Engineer: What surface does this minibinder cover on its target, an HTH hxlR-type domain-containing protein from Actinomycetes?

The target sequence is MKEPLAADMFAGCAHVTPPIRIGDKWTAKIIRCLEAGPRRFSELRVPLIGVTPKVLTETLRAMERDGLVTRTVHAEIPLRVEYELTALGRTLLEPMAACCAWTAAHLPDLLAARDLYEGAADQ

The 79-residue starting binder is SDAETVRALLRAAFGGEEFDPFDFDSEDDLLVIVLEPEMQEALAKASPEDQQEAIDAVRSGDPAALRRAILILIRYKRQ

Analyst: The surface spans helices, strands and a loop, mixing positively charged side chains with hydrophobic ones. Every structure and binding outcome here is a computer prediction rather than a measurement.

Engineer: Call the best design so far the parent. What does mutating binder Leu35 to Thr, in helix 2, do?

Analyst: The mutant is predicted to bind far better and becomes the parent. The starting binder cannot be placed reliably on the target, whereas Thr35 rests against target Leu79, Arg80 and Val81. A smaller, more polar side chain may fit this strand edge more easily.

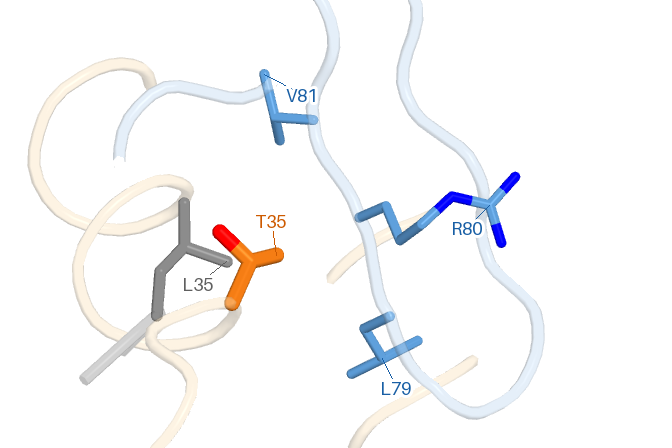
Leu35 to Thr, with the old side chain gray, the new one orange, and target Leu79, Arg80 and Val81 blue. In every panel, a dashed line is a polar contact in that particular model; the discussion ignores those that don't recur across predictions.

Engineer: And Val58 to Leu, in helix 4?

Analyst: Predicted binding is far worse, so valine stays. It touches target Ala75 and Leu79, and leucine reaches Val73 as well. The contacts alone don't explain the loss, though the longer side chain may fit awkwardly.

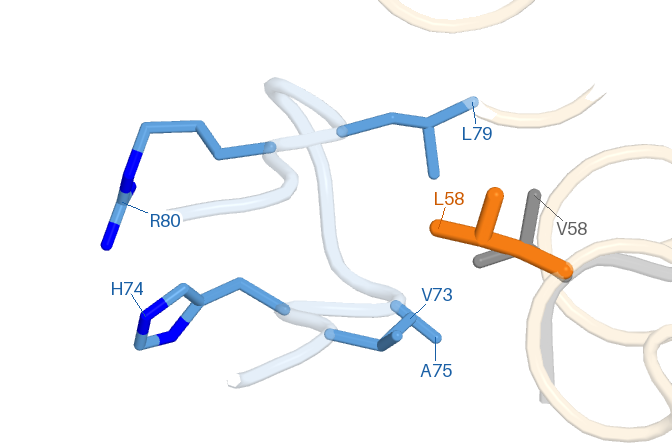
Val58 to Leu, with target Val73, Ala75 and Leu79.

Engineer: What about Gln40 to Leu, in helix 3?

Analyst: This mutant is predicted to bind far worse. Gln40 lies against target Pro78 and Leu79 and hydrogen-bonds to the Leu79 backbone. Leucine's side chain cannot make that bond, which may be why the mutant has no reliable placement.

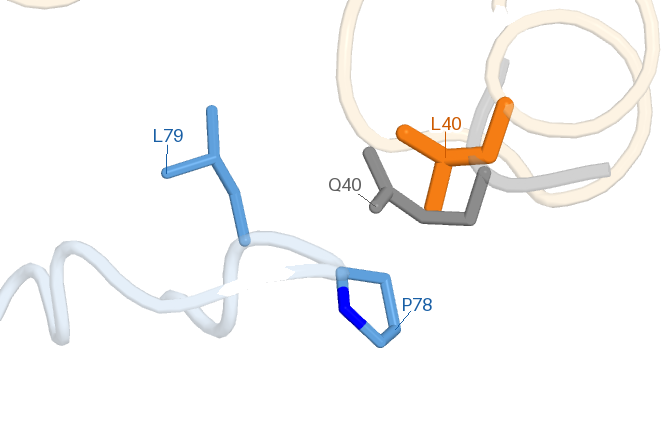
Gln40 to Leu, with target Pro78 and Leu79.

Engineer: Suppose we combine Glu36 to Asp in a loop, Ile55 to Val in helix 4 and Arg78 to Leu in helix 5?

Analyst: The mutant is predicted to bind better, and all three carry forward. Glu36 grazes target Phe41, while Asp36 has no lasting contact. Val55 keeps target Ile77 but gives up Ala75, and binder position 78 has no stable contact either way. Elsewhere, binder Glu18 gains contact with target Pro53, and binder Phe22 with target Lys54. No single mutation can take the credit.

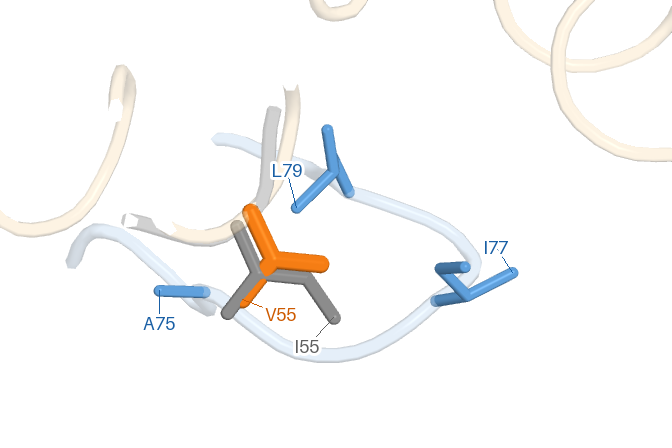
Ile55 to Val, with target Ala75, Ile77 and Leu79.

Engineer: How does Gln51 to Tyr fare, in helix 4?

Analyst: It is predicted to bind far worse. Gln51 leans on target Ile77, but with tyrosine the complex becomes uncertain. The ring may be too bulky beside that loop.

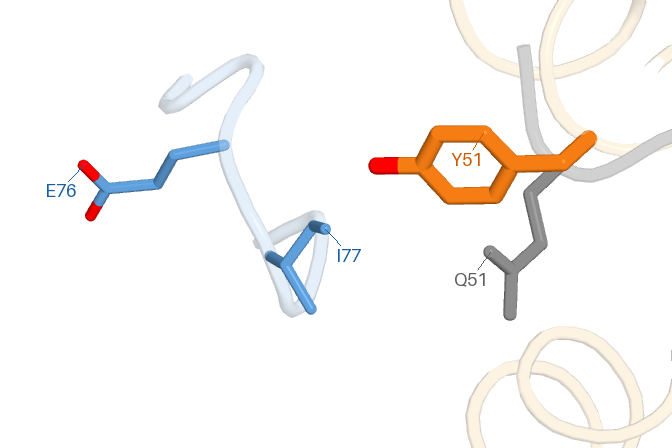
Gln51 to Tyr, with target Glu76 and Ile77.

Engineer: And Glu18 to Trp, in a loop?

Analyst: Predicted binding is about the same, so the parent stays. Tryptophan keeps the contact with target Pro53 but loses the salt bridge to Arg45. New contacts, binder Phe22 with target Thr57 and binder Thr35 with target Val81, may compensate.

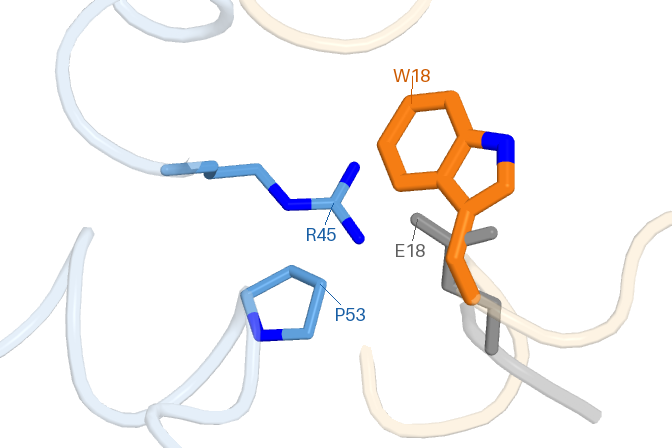
Glu18 to Trp, with target Arg45 and Pro53.

Engineer: What of Glu4 to Pro in helix 1, Asp23 to Asn in a loop and Asp29 to Tyr in helix 2?

Analyst: That mutant is predicted to bind far worse and cannot be placed with confidence. In the parent, Glu4 has no lasting contact, Asp23 brushes target Lys54, and Asp29 forms salt bridges with target Lys54 and Arg61. Losing those bridges is a plausible cause, but proline could also disturb helix 1, and the effects aren't separated.

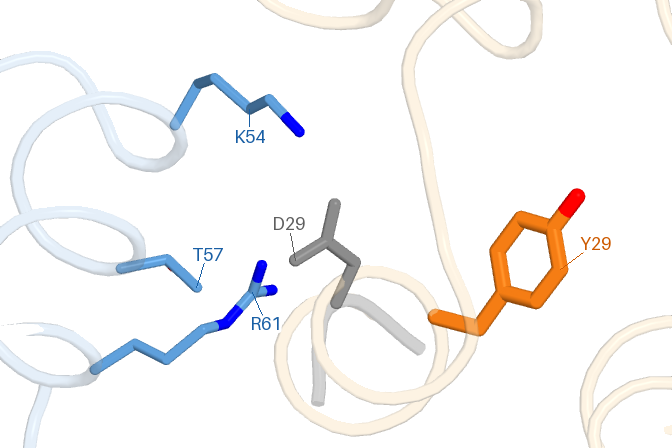
Asp29 to Tyr, with target Lys54, Thr57 and Arg61.

Engineer: What happens with Gln40 to Arg?

Analyst: Binding is predicted to be far worse, and no dependable arrangement emerges. Arginine can donate hydrogen bonds, but its length and positive charge may not suit glutamine's place at the target Leu79 backbone.

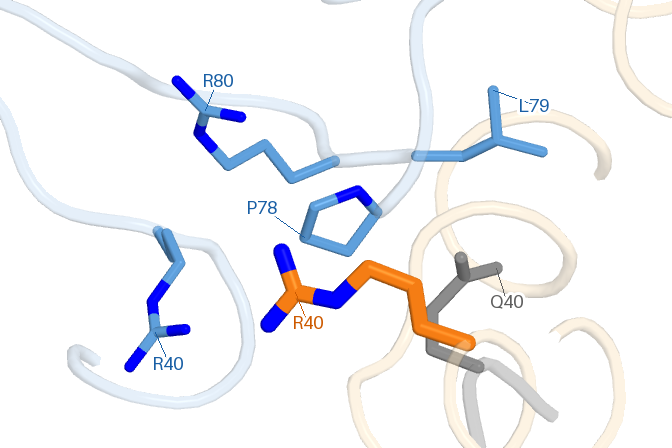
Binder Gln40 to Arg, overlaid on the parent's pose, with target Arg40, Pro78, Leu79 and Arg80.

Engineer: And Gln40 to Ile?

Analyst: It too is predicted to bind far worse, with its position on the target unresolved. Like leucine, isoleucine has no amide, suggesting that hydrophobic contact with target Pro78 and Leu79 cannot replace the hydrogen bond.

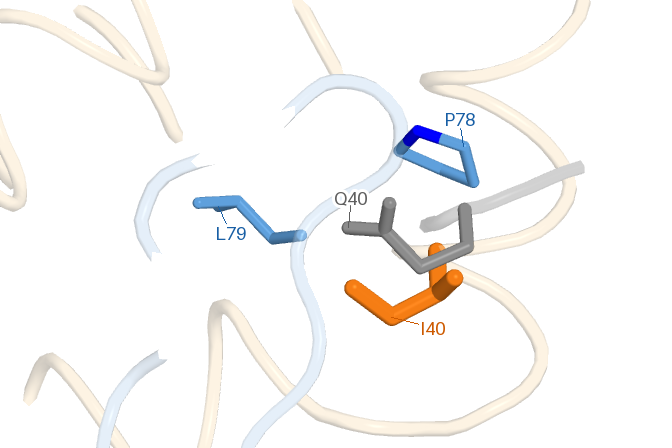
Gln40 to Ile, with target Pro78 and Leu79.

Engineer: What about Pro21 to Asp, in a loop?

Analyst: This mutant is predicted to bind better and becomes the parent. Both residues sit against target Lys54. A negative charge probably suits that lysine, although no salt bridge appears, and altered loop flexibility could also matter.

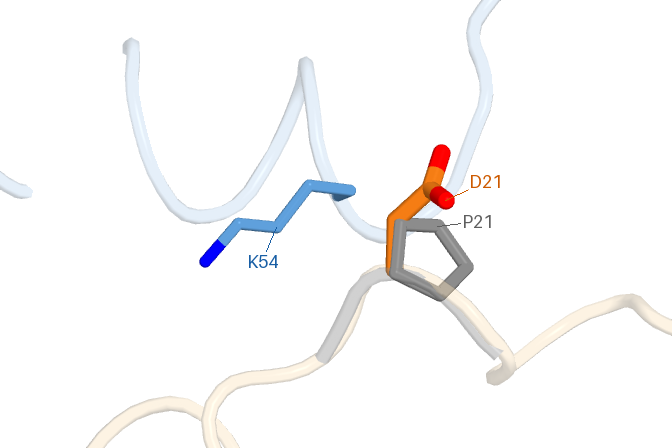
Pro21 to Asp, with target Lys54.

Engineer: How does Glu18 to Asp compare?

Analyst: Predicted binding hardly changes, so Glu18 stays. The shorter acid keeps the salt bridge to target Arg45 and the contact with Pro53, though binder Leu31 loses touch with target Val73.

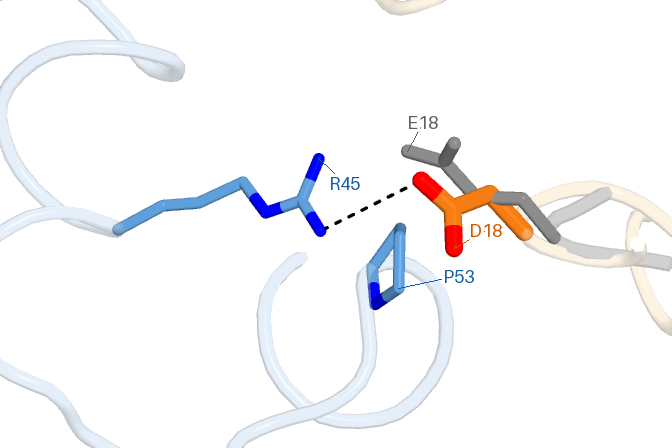
Glu18 to Asp, with target Arg45 and Pro53.

Engineer: And Asp21 to Ala, together with Gln40 to Glu and Leu43 to Tyr in helix 3?

Analyst: The combination is predicted to bind worse. Ala21 still meets target Lys54, and Tyr43 keeps leucine's contacts with target Ile77 and Leu79. Binder Glu40 trades glutamine's contacts for a salt bridge with target Arg40, to which binder Thr35 gains a backbone hydrogen bond. Binder Gln51 and Val55 both lose target Ile77. A looser hold on that loop may outweigh the gains, but no one mutation can be blamed.

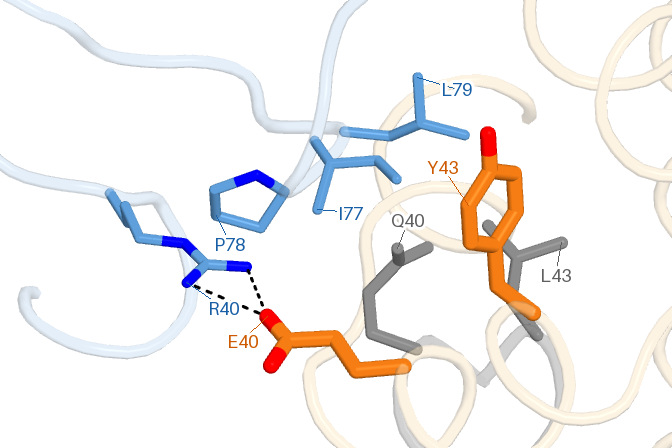
Leu43 to Tyr and Gln40 to Glu, with target Arg40, Ile77, Pro78 and Leu79.

Engineer: What does Gln51 to Val do?

Analyst: It is predicted to bind about as well as the parent, which stays. Valine touches target Ile77 as glutamine does, so the amide seems dispensable, and tyrosine's problem is more likely bulk.

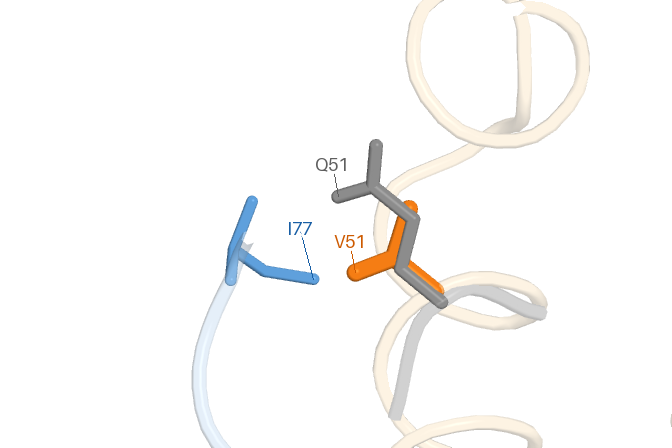
Gln51 to Val, with target Ile77.

Engineer: And Glu27 to Lys, in helix 2?

Analyst: Predicted binding is essentially unchanged, and Glu27 stays. A salt bridge with target Arg71 gives way to neighboring positive charges, which should repel. The contacts don't explain this tolerance.

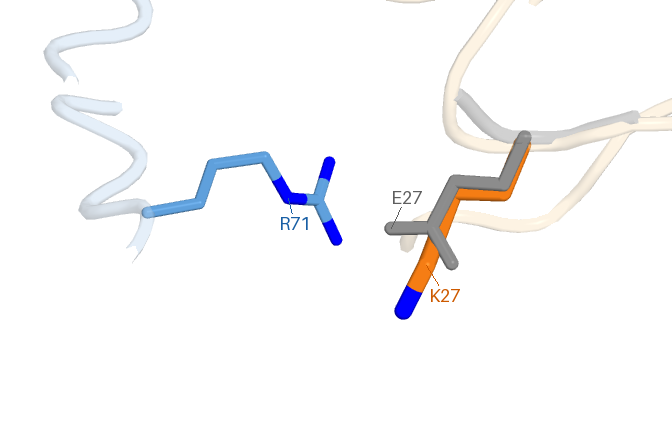
Glu27 to Lys, with target Arg71.

Engineer: How about Val55 to Tyr?

Analyst: The prediction is for worse binding. Tyrosine leaves target Ile77 for Ala75 and Leu79, hydrogen-bonding to the Ala75 backbone, while binder Leu43 and Gln51 also lose Ile77. The large ring seems to disrupt the cluster around that isoleucine.

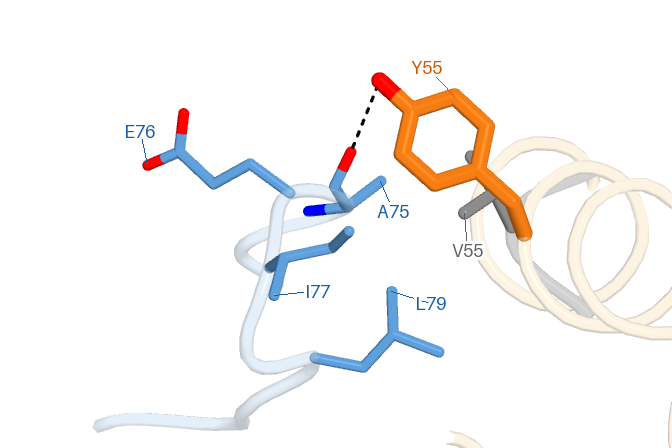
Val55 to Tyr, with target Ala75, Ile77 and Leu79.

Engineer: And Leu31 to Phe, in helix 2?

Analyst: This mutant is predicted to bind worse. Phenylalanine keeps target Val73 and adds Arg71, but binder Glu27 loses its bridge to Arg71 and binder Val32 loses target Thr57. Since that bridge appears expendable, the ring may hurt by shifting helix 2.

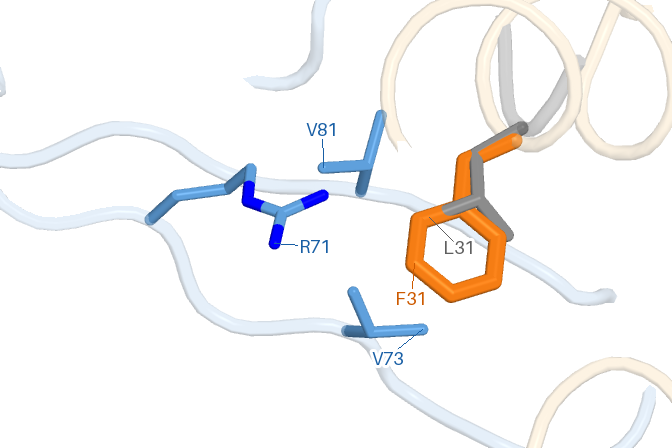
Leu31 to Phe, with target Arg71, Val73 and Val81.

Engineer: What does Thr35 to Leu do in this parent?

Analyst: The reversion is predicted to bind far worse, so threonine stays. Leucine keeps target Leu79 and Arg80 and adds Val81, yet binder Phe19, Leu31 and Gln40 lose their packing against target Pro53, Val73 and Leu79, respectively. The larger side chain probably props the surfaces apart.

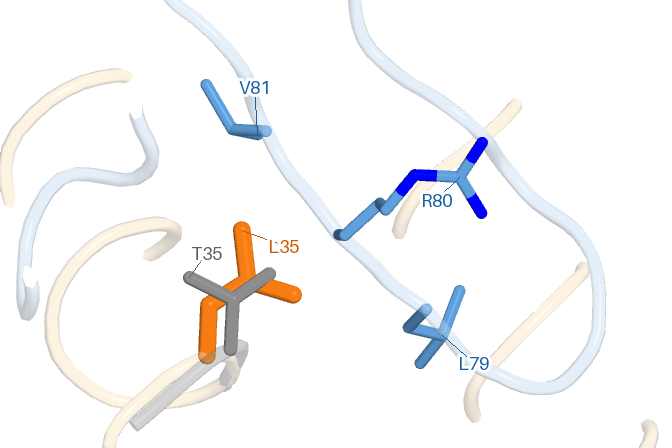
Thr35 to Leu, with target Leu79, Arg80 and Val81.

Engineer: Which design is best overall?

Analyst: The one carrying Pro21 to Asp, Leu35 to Thr, Glu36 to Asp, Ile55 to Val and Arg78 to Leu. It is predicted to bind far better than the start, with a confidently modelled interface.

Its sequence is SDAETVRALLRAAFGGEEFDDFDFDSEDDLLVIVTDPEMQEALAKASPEDQQEAVDAVRSGDPAALRRAILILIRYKLQ

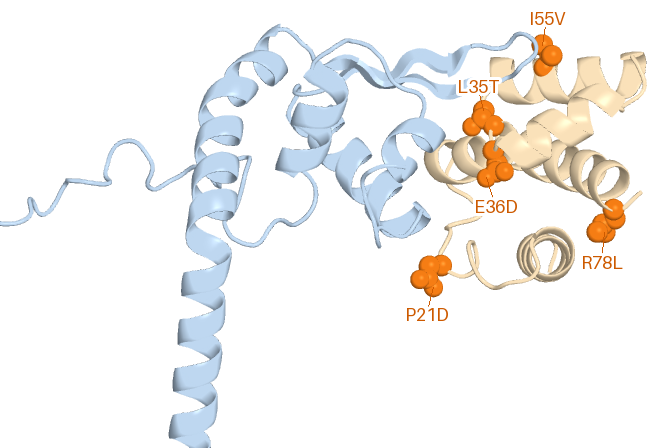
The final complex, with the target pale blue, the binder pale orange and side chains that differ from the start as orange spheres.

Engineer: What does this target want from a binder?

Analyst: The predictions favor a close fit around the target's Ala75 to Leu79 loop and the adjoining strands. On the binder, that means small, polar Thr35 and the backbone hydrogen bond from Gln40, supported by aliphatic Leu31, Leu43, Val55 and Val58, with glutamine or valine at 51.

They also favor acids facing the target's basic helix, with Asp21 by target Lys54 and probably Asp29 bridging Lys54 and Arg61, though Asp29 is never changed alone. Binder Phe19, Phe22 and Val32 add hydrophobic contact, Asp28 pairs with target Arg71, and Arg59 bonds to the target Ala75 backbone, but their importance is untested. The salt bridges from binder positions 18 and 27 appear optional.

The predictions disfavor replacing Gln40 or adding bulk at binder positions 31, 35, 51, 55 and 58, even where the larger side chain gains contacts of its own.